# Nanobody substitutions against a HypC/HybG/HupF family hydrogenase formation chaperone

The target is a bacterial HypC/HybG/HupF family hydrogenase formation chaperone.

Target sequence: MCLGIPGKVLEIREQDALPMGKVEFGGIAKEVCLAYVPEAQVGDYVLVHVGFAISRIDEEEAREIFSYIEQIGQLGELEDAEPPLPEADAASLEAAP

Starting nanobody: QVQLVESGGGSVQAGGSLRLSCAASGNILDFIFVGWFRQAPGKEREGVAALFIEIDKAYYADSVKGRFTVSLDNAKNTVYLQMNSLKPEDTALYYCAALDRDSEDTNPKLSDFEYWGQGTQVTVSA

Computed backbone of the complex, before any changes:
């Protein structure tokens, strides 16, 4: 049920035998384990769930998922007061952009 | 509640082989991954091999690629580390560690692993 968050792979390195990636999510970069997506390369987009990349996606797919997230956030804004900042920060899953 | 027990260490001449075992008391299929780590005297612990259980995919540190192989025997609930072409630099205390599928901490950092064995000594003579 949980959506993966799309991010762009900026760097890949080995750390303690593991393939680790620096992945950008809307201007913020985080460390992500790429073990489930060994085909990922720098410049690729991946879906990330709880610190692990779960699939590789293309740029068009990434834009569609971001559009979904943005659409959900716009519905939230129309119905209620804007969510607290921590909720917005939590979302790489933010219901907007 | 899960216990990991390493065995199979010992002394061997350079170029020799050893096979380490990591036996789990619980169901090994409940782990996201099982990793082999080592710590030489005066050095920080480092990961050398990992097996991601669901996808049956192994990863290796560059220093051991081509010489070490990790495998799973599900019937025996055991992960093995086959070490070939051993070098004096491989001398260390070897540990297995695991990350549980149900763990709240799914980060694969060394400090975040929930289960560790006592370690088994591997000594490689020149």
């Amino acid at each position: 049920m949980c959506l993966g968050i799309p991010g762009k792979v900026l760097e890949i390195r080995e750390q303690d035998a593991l393939p680790m990636g620096k992945v950008e999510f809307g201007g913020i970069a985080k460390e992500v384990c790429l073990a489930y997506v060994p085909e990922a390369q720098v410049g690729d987009y991946v879906l990330v769930h709880v610190g692990f990349a779960i699939s590789r996606i293309d740029e068009e797919e990434a834009r569609e998922i971001f559009s979904y997230i943005e659409q959900i956030g716009q519905l939230g804004e129309l119905e209620d007061a804007e969510p607290p900042l921590p909720e917005a920060d939590a979302a790489s899953l933010e219901a907007a952009p | 509640q899960v216990q990991l027990v390493e065995s199979g260490g010992g002394s061997v001449q350079a170029g020799g082989s050893l096979r380490l075992s990591c036996a789990a008391s619980g169901n090994i299929l409940d782990f996201i991954f099982v990793g082999w780590f080592r710590q030489a005297p005066g050095k920080e612990r480092e990961g050398v091999a990992a097996l991601f259980i669901e996808i049956d995919k192994a990863y290796y540190a560059d220093s051991v690629k081509g010489r070490f192989t990790v495998s799973l025997d599900n019937a025996k609930n055991t992960v093995y580390l086959q070490m070939n072409s051993l070098k004096p630099e491989d001398t260390a205390l070897y540990y297995c560690a695991a990350l549980d599928r149900d763990s709240e901490d799914t980060n694969p950092k060394l400090s975040d692993f929930e289960y560790w064995g006592q370690g088994t000594q591997v000594t490689v003579s020149a």

Everything said here about binding, structures and outcomes alike, comes from computed predictions and not from laboratory measurements.

## Isoleucine 32 to arginine

Numbering runs sequentially along each chain. The first design changed one residue in CDR1, isoleucine 32 to arginine. The starting nanobody had no reliable modelled pose on the target, so what Ile32 touched, if anything, can't be said.

The arginine design was expected to be a stronger binder than the starting nanobody, and it became the best design so far. In its model, Arg32 lay against the target's Phe52. A long, charged side chain may suit this spot better than a short greasy one, but with no earlier pose to compare, that is a tentative reading.

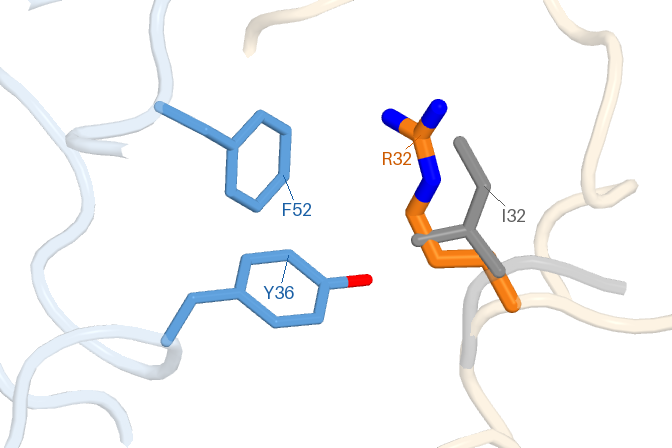
Isoleucine 32 to arginine in close-up, with the old side chain in gray, the new one in orange, and the target's Tyr36 and Phe52 in blue. Each close-up shows one of several predicted models, with close polar atoms joined by dashes; the description keeps to bonds found in a majority of the models.

## Phenylalanine 33 to isoleucine

Next door in CDR1, phenylalanine 33 was replaced by isoleucine, with Arg32 kept. Phe33 had made no lasting contact with the target.

Predicted affinity increased, and Ile33 was carried forward. The new side chain made only a light contact with the target's Phe52. More changed elsewhere: the binder's Lys57 now rested on the target's Pro38, its Pro108 met the target's Phe52, and the backbone of its Asp62 hydrogen bonded to the target's Glu14. The smaller side chain may have let the nanobody settle closer, since most of the new contacts were away from position 33.

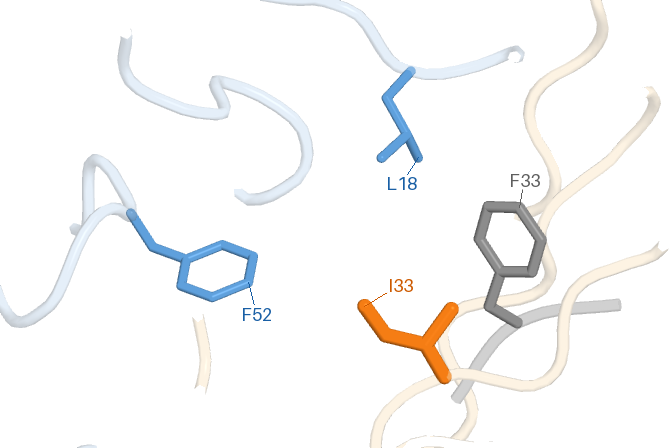
Phenylalanine 33 to isoleucine in close-up, with the target's Leu18 and Phe52.

## Lysine 57 to arginine, threonine 106 to phenylalanine, lysine 109 to serine

This design combined three substitutions. In CDR2, lysine 57, which lay against the target's Pro38, became arginine. In CDR3, threonine 106 became phenylalanine; the threonine had touched the target's Phe52, and its side chain had hydrogen bonded to the backbone of Val50. Also in CDR3, lysine 109, which had no steady contact, became serine.

The triple change was predicted to bind more tightly, and all three substitutions were kept. Arg57 stayed on Pro38, Phe106 lay against the target's Phe52, and the backbone of Ser109 hydrogen bonded to Gln15. Elsewhere, the binder's Phe37 and Ser111 both reached the target's Asp16, Ser111 through a hydrogen bond, and Pro108 touched Met20. An aromatic ring at 106 plausibly suits the greasy surface around the target's Phe52, but the three effects can't be separated.

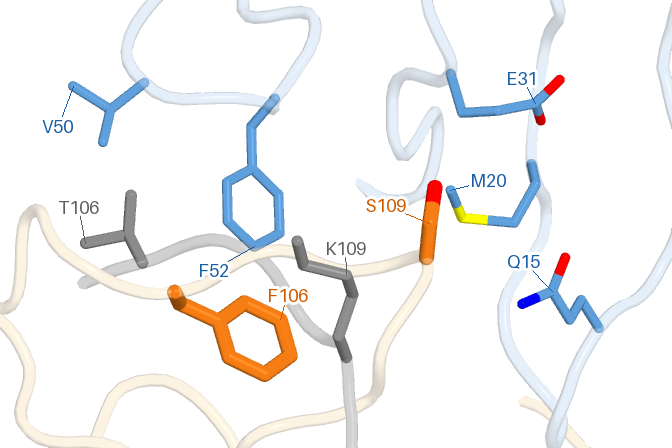
Threonine 106 to phenylalanine and lysine 109 to serine in close-up, with the target's Gln15, Met20, Glu31, Val50 and Phe52.

## Arginine 32 to isoleucine

Here position 32 went back to isoleucine, this time in the improved background. Arg32 had been lying against both Tyr36 and Phe52 of the target.

This design was expected to be a weaker binder than the best design so far, so Arg32 stayed. Ile32 still touched the target's Phe52 but no longer Tyr36, while the binder's own Phe52 gained a contact with the target's Cys33. The likely reason is that isoleucine is shorter and has no polar group to offer beside Tyr36.

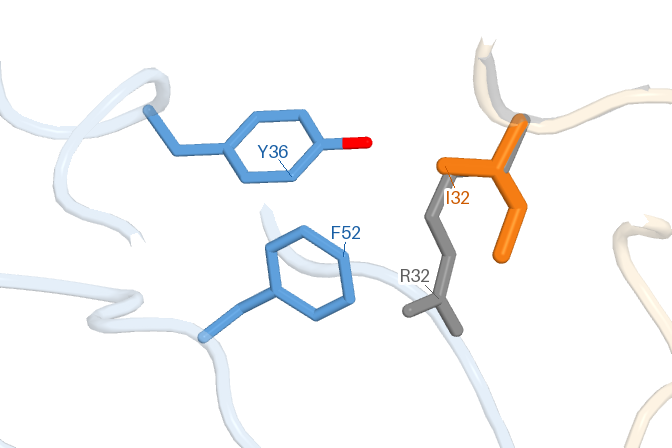
Arginine 32 to isoleucine in close-up, the old binder laid onto the new pose, with the target's Tyr36 and Phe52.

## Isoleucine 33 to threonine, tyrosine 59 to leucine, serine 103 to asparagine

Three positions changed together. Ile33 in CDR1 touched the target's Phe52. Tyr59 in CDR2 lay against Pro19 and Ala35, and its side chain hydrogen bonded to the backbone of Ala35. Ser103 in CDR3 had no steady contact.

Predicted affinity decreased sharply, and none of the three was kept. Thr33 lost its hold on the target's Phe52, Leu59 kept Pro19 and Ala35 but not the hydrogen bond, and Asn103 only grazed Val50. Arg57 gained a hydrogen bond to the backbone of Ala35 and Leu99 a contact with the target's Phe52, while Pro108 lost Cys33. Threonine's smaller, more polar side chain and the missing tyrosine ring are both plausible causes, and this design can't say which mattered more.

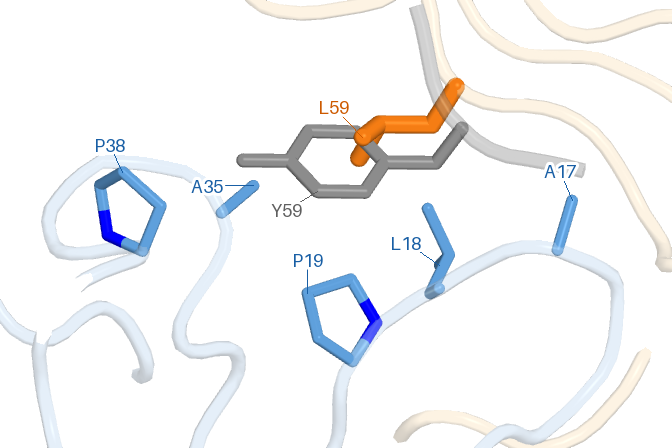
Tyrosine 59 to leucine in close-up, with the target's Ala17, Leu18, Pro19, Ala35 and Pro38.

## Tyrosine 59 to alanine, phenylalanine 106 to valine

This pair trimmed two large side chains: Tyr59, with the Pro19 and Ala35 contacts just described, and Phe106, which lay against the target's Phe52.

The design was predicted to bind far more weakly, and the best design so far was unchanged. Ala59 made only slight contact with Ala17 and Pro19, and Val106 only slight contact with Val50 and Gly51. The binder's Phe37 and Ser111 let go of Asp16, and the Ser109 backbone let go of Gln15, although the binder's Phe52 gained Cys33. Both substitutions removed an aromatic ring and much greasy surface, which probably explains the drop, but the blame can't be divided between them.

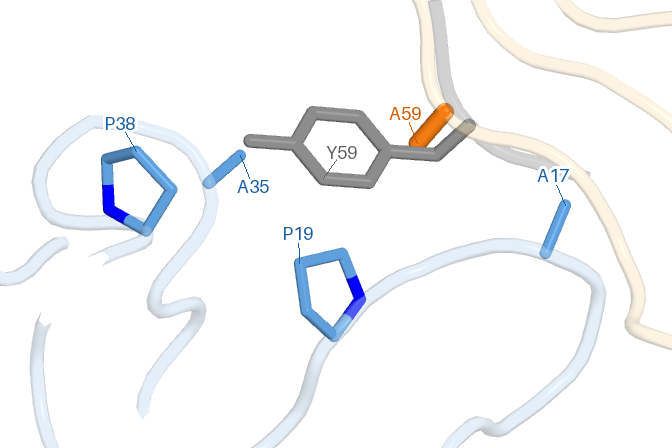
Tyrosine 59 to alanine in close-up, with the target's Ala17, Pro19, Ala35 and Pro38.

## Tyrosine 59 to methionine

Now tyrosine 59 was changed alone, to methionine. The tyrosine still had its contacts with Pro19 and Ala35 and its side-chain hydrogen bond to the Ala35 backbone.

Even as a single substitution, this was expected to be a much weaker binder, and Tyr59 stayed. Met59 kept Pro19 but lost both interactions with Ala35. The binder's Phe52 also shifted its contacts, gaining the target's Cys33 and losing the target's Phe52. Methionine is greasy and fairly long, so bulk alone seems not to be enough here; the loss of the aromatic ring is a likely factor.

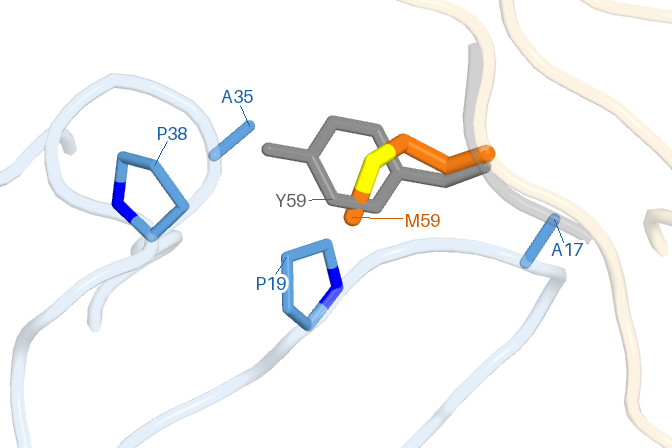
Tyrosine 59 to methionine in close-up, with the target's Ala17, Pro19, Ala35 and Pro38.

## Glutamate 104 to phenylalanine

In CDR3, glutamate 104 was replaced by phenylalanine. The glutamate had brushed against the target's Val50 and done little else.

Predicted affinity was essentially unchanged, so the substitution was not adopted. Phe104 made the same light contact with Val50. Ser111 came up against Asp16, while Arg32 lost its contact with the target's Phe52. A large ring probably adds little where the side chain only skims the surface.

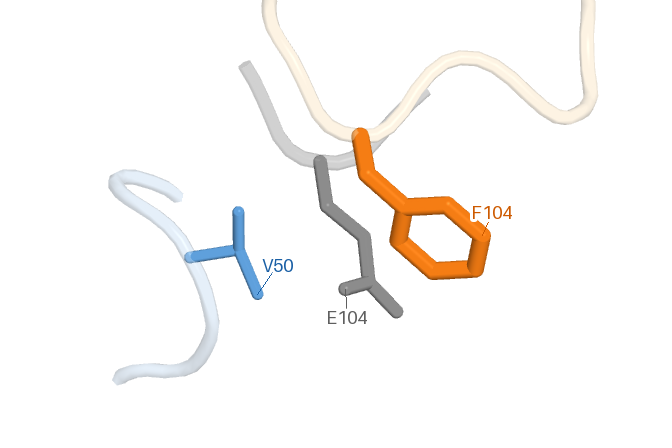
Glutamate 104 to phenylalanine in close-up, with the target's Val50.

## Proline 108 to glycine, phenylalanine 113 to tyrosine

Two CDR3 residues changed together. Pro108 lay against Met20 and Cys33 of the target, and Phe113 had no steady contact.

This pair was predicted to bind more tightly, and both substitutions were carried forward. The backbone of Gly108 hydrogen bonded to Gln15, and Tyr113 lightly touched Leu18. The binder's Phe52 gained Cys33, the Arg57 side chain hydrogen bonded to the backbone of Ala35, and Leu99 met the target's Phe52. There were losses too: Phe37 and Ser111 left Asp16, and the Ser109 backbone gave up Gln15. Glycine's freer backbone may have let the loop settle differently, though the share owed to Tyr113 is unknown.

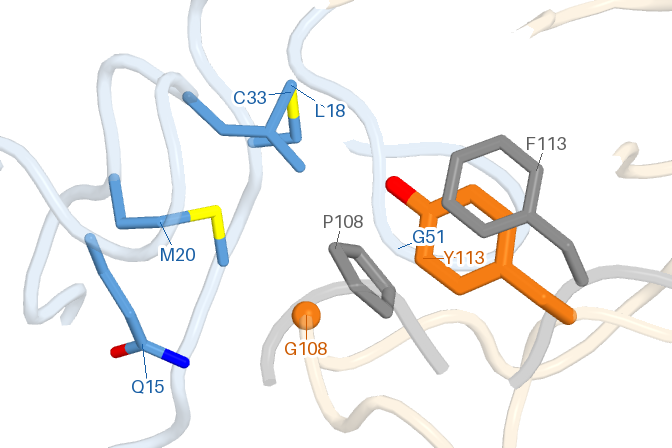
Proline 108 to glycine and phenylalanine 113 to tyrosine in close-up, with the target's Gln15, Leu18, Met20, Cys33 and Gly51.

## Arginine 32, asparagine 107 and glycine 108, all to tyrosine

Three tyrosines went in at once. Arg32 had hydrogen bonded to Tyr36 and lain against the target's Phe52. Asn107 had lightly touched Gln15, Met20 and Glu31, and the Gly108 backbone had hydrogen bonded to Gln15.

The design was expected to be a far weaker binder, and all three were dropped. Tyr32 kept a hydrogen bond to Tyr36 and lay against it, but left the target's Phe52. Tyr107 moved onto Val50 and Tyr108 onto the target's Phe52, with the Gln15 bond gone. Ile33 and Leu99 also lost the target's Phe52, and the binder's Phe52 lost Cys33. Three bulky rings may simply have crowded the site, but no single one can be blamed.

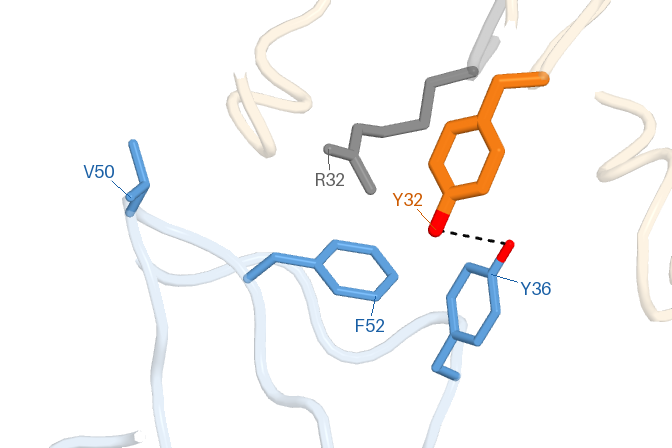
Arginine 32 to tyrosine in close-up, with the target's Tyr36, Val50 and Phe52.

## Arginine 32 to phenylalanine

Position 32 was then changed alone, from arginine to phenylalanine. The arginine's contacts were the Tyr36 hydrogen bond and the target's Phe52.

Predicted affinity fell by a large margin, so Arg32 remained. Phe32 lay against both Tyr36 and Phe52 of the target, yet it could not hydrogen bond through its side chain. Leu99 lost the target's Phe52 and Glu104 lost Val50. Greasy contact evidently did not make up for the lost arginine, probably because a polar, charged group is favored here.

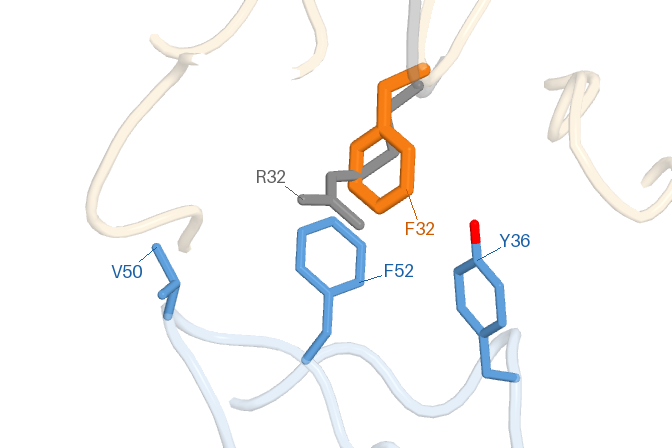
Arginine 32 to phenylalanine in close-up, with the target's Tyr36, Val50 and Phe52.

## Phenylalanine 52 to serine, phenylalanine 106 to leucine

Both substitutions fell on central aromatics of the binder. Its Phe52, in CDR2, touched the target's Leu18, Cys33, Ala35, Tyr36 and Phe52. Its Phe106 touched Leu18, Cys33 and the target's Phe52, and shared a backbone-to-backbone hydrogen bond with Val50.

The pair was predicted to bind more weakly, and neither was kept. Ser52 held only Ala35 and Tyr36, with a side-chain hydrogen bond to the Ala35 backbone. Leu106 held Gly51 and the target's Phe52. Arg32 now bonded to Tyr36 through its backbone instead of its side chain, Ile33 gained Leu18, and Phe37 gained Asp16, while Arg57 lost its bond to Ala35 and Gly108 its bond to Gln15. Less greasy surface at the center is the likely cause, shared in unknown proportion.

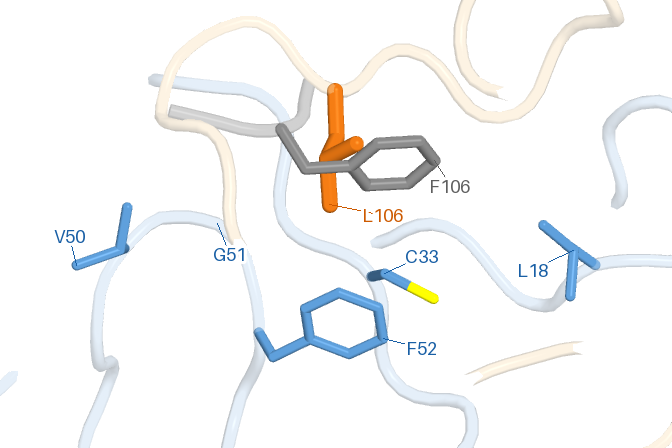
Phenylalanine 106 to leucine in close-up, with the target's Leu18, Cys33, Val50, Gly51 and Phe52.

## Phenylalanine 52 to tryptophan, aspartate 105 to serine

This time the binder's Phe52, with the same five target contacts, became the larger tryptophan. Asp105 in CDR3, which only skimmed Val50, became serine.

The result was a much weaker predicted binder, and the best design so far stood. Trp52 touched the same five target residues and Ser105 still skimmed Val50, so the direct contacts don't explain the drop. The surroundings did loosen: Arg32 lost its hydrogen bond to Tyr36, Ile33 lost the target's Phe52, and Arg57 lost its bond to Ala35. Tryptophan may be too large to fit without disturbing its neighbors, though the serine's part is not isolated.

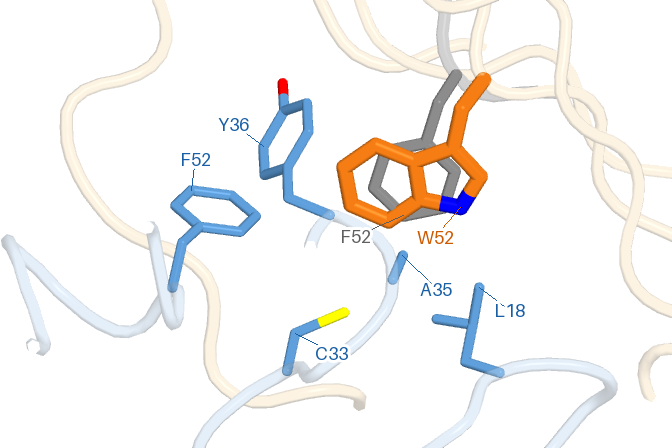
Phenylalanine 52 to tryptophan in close-up, with the target's Leu18, Cys33, Ala35, Tyr36 and Phe52.

## Tyrosine 59 to phenylalanine

Tyrosine 59 became phenylalanine, which removes only the hydroxyl group. Tyr59 had been touching Pro19 and Ala35, with its side-chain hydrogen bond to the Ala35 backbone.

Predicted affinity barely moved, and tyrosine was retained. Phe59 kept both Pro19 and Ala35 and lost only the hydrogen bond. That suggests the aromatic ring does most of the work at this position and the hydroxyl adds little.

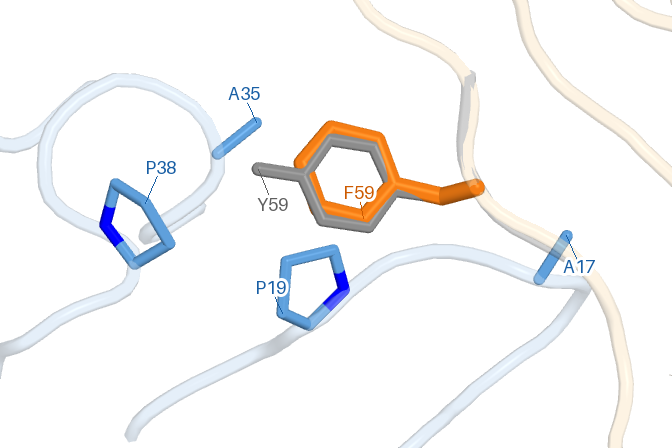
Tyrosine 59 to phenylalanine in close-up, with the target's Ala17, Pro19, Ala35 and Pro38.

## Glutamate 54 to arginine

In CDR2, glutamate 54 was swapped for arginine, reversing its charge. The glutamate had made only marginal contact with Tyr36.

The design was expected to bind about as well as before, and Glu54 stayed. Arg54 had no steady contact at all. A side chain this loosely engaged probably contributes little, whichever charge it carries.

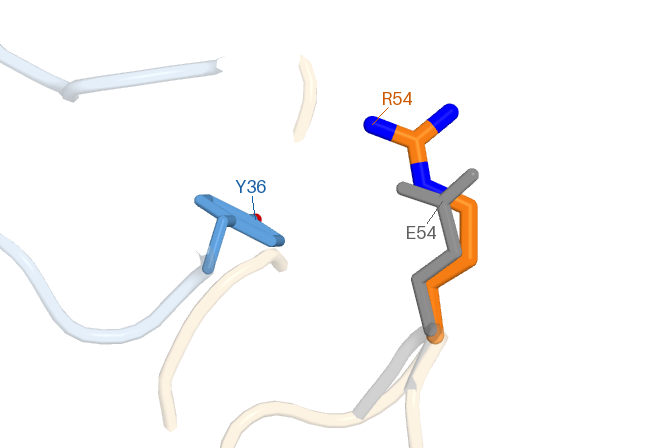
Glutamate 54 to arginine in close-up, the old binder laid onto the new pose, with the target's Tyr36.

## Leucine 110 to lysine

In CDR3, leucine 110 was replaced by lysine. The leucine had just reached Asp16 of the target.

No real change in predicted affinity followed, and the substitution was not adopted. Lys110 did form a salt bridge with Asp16, and Phe37 gained a contact with the same residue. The contacts alone don't explain why this brought no gain; perhaps the new attraction was offset by the cost of taking both charges out of water.

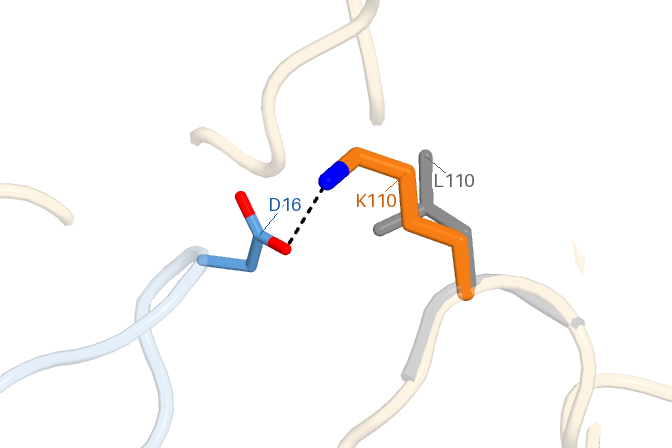
Leucine 110 to lysine in close-up, the old binder laid onto the new pose, with the target's Asp16.

## The best design overall

The best design was the one that introduced Gly108 and Tyr113, on top of Arg32, Ile33, Arg57, Phe106 and Ser109. It was predicted to bind far more tightly than the starting nanobody, with a confidently modelled interface.

Best nanobody: QVQLVESGGGSVQAGGSLRLSCAASGNILDFRIVGWFRQAPGKEREGVAALFIEIDRAYYADSVKGRFTVSLDNAKNTVYLQMNSLKPEDTALYYCAALDRDSEDFNGSLSDYEYWGQGTQVTVSA

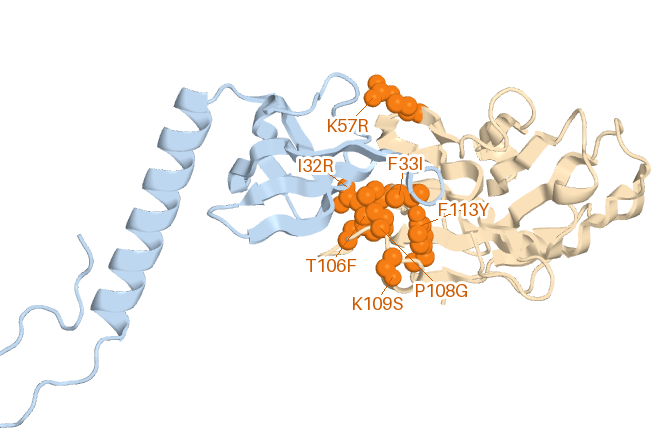
The whole complex, target in pale blue and binder in pale orange, with the side chains that differ from the starting nanobody shown as orange spheres.

## What this target wants from a binder

The predictions favor a greasy, aromatic center with polar partners around it. The binder's Phe52 and Phe106 cover the target's Leu18, Cys33 and Phe52. Serine or tryptophan at 52, and valine or leucine at 106, all appeared in weaker predicted designs, but always alongside another change, so the preference for phenylalanine is likely and not proven.

Position 59 calls for an aromatic ring against Pro19 and Ala35. Tyrosine and phenylalanine were predicted to be equivalent, while methionine alone was much worse. Position 32 favors arginine beside Tyr36 and the target's Phe52: isoleucine and phenylalanine each lost ground as single substitutions, and tyrosine did so in company. At 33, isoleucine was favored over phenylalanine; threonine appeared only in a poor combination.

Arg57, which reaches Pro38 and the backbone of Ala35, and Gly108, whose backbone bonds to Gln15, both belong to the best design, but each arrived with other substitutions, so their individual value is uncertain. Positions 54, 104 and 110 tolerated large changes in chemistry with little predicted effect, and even a new salt bridge to Asp16 brought no gain.

What to avoid, then, is giving up the ring at 59 or the arginine at 32, and probably also shrinking or enlarging the central phenylalanines. A list of contacts is not a sufficient guide either: tryptophan at 52 touched everything phenylalanine did, and its design was still predicted to bind far more weakly.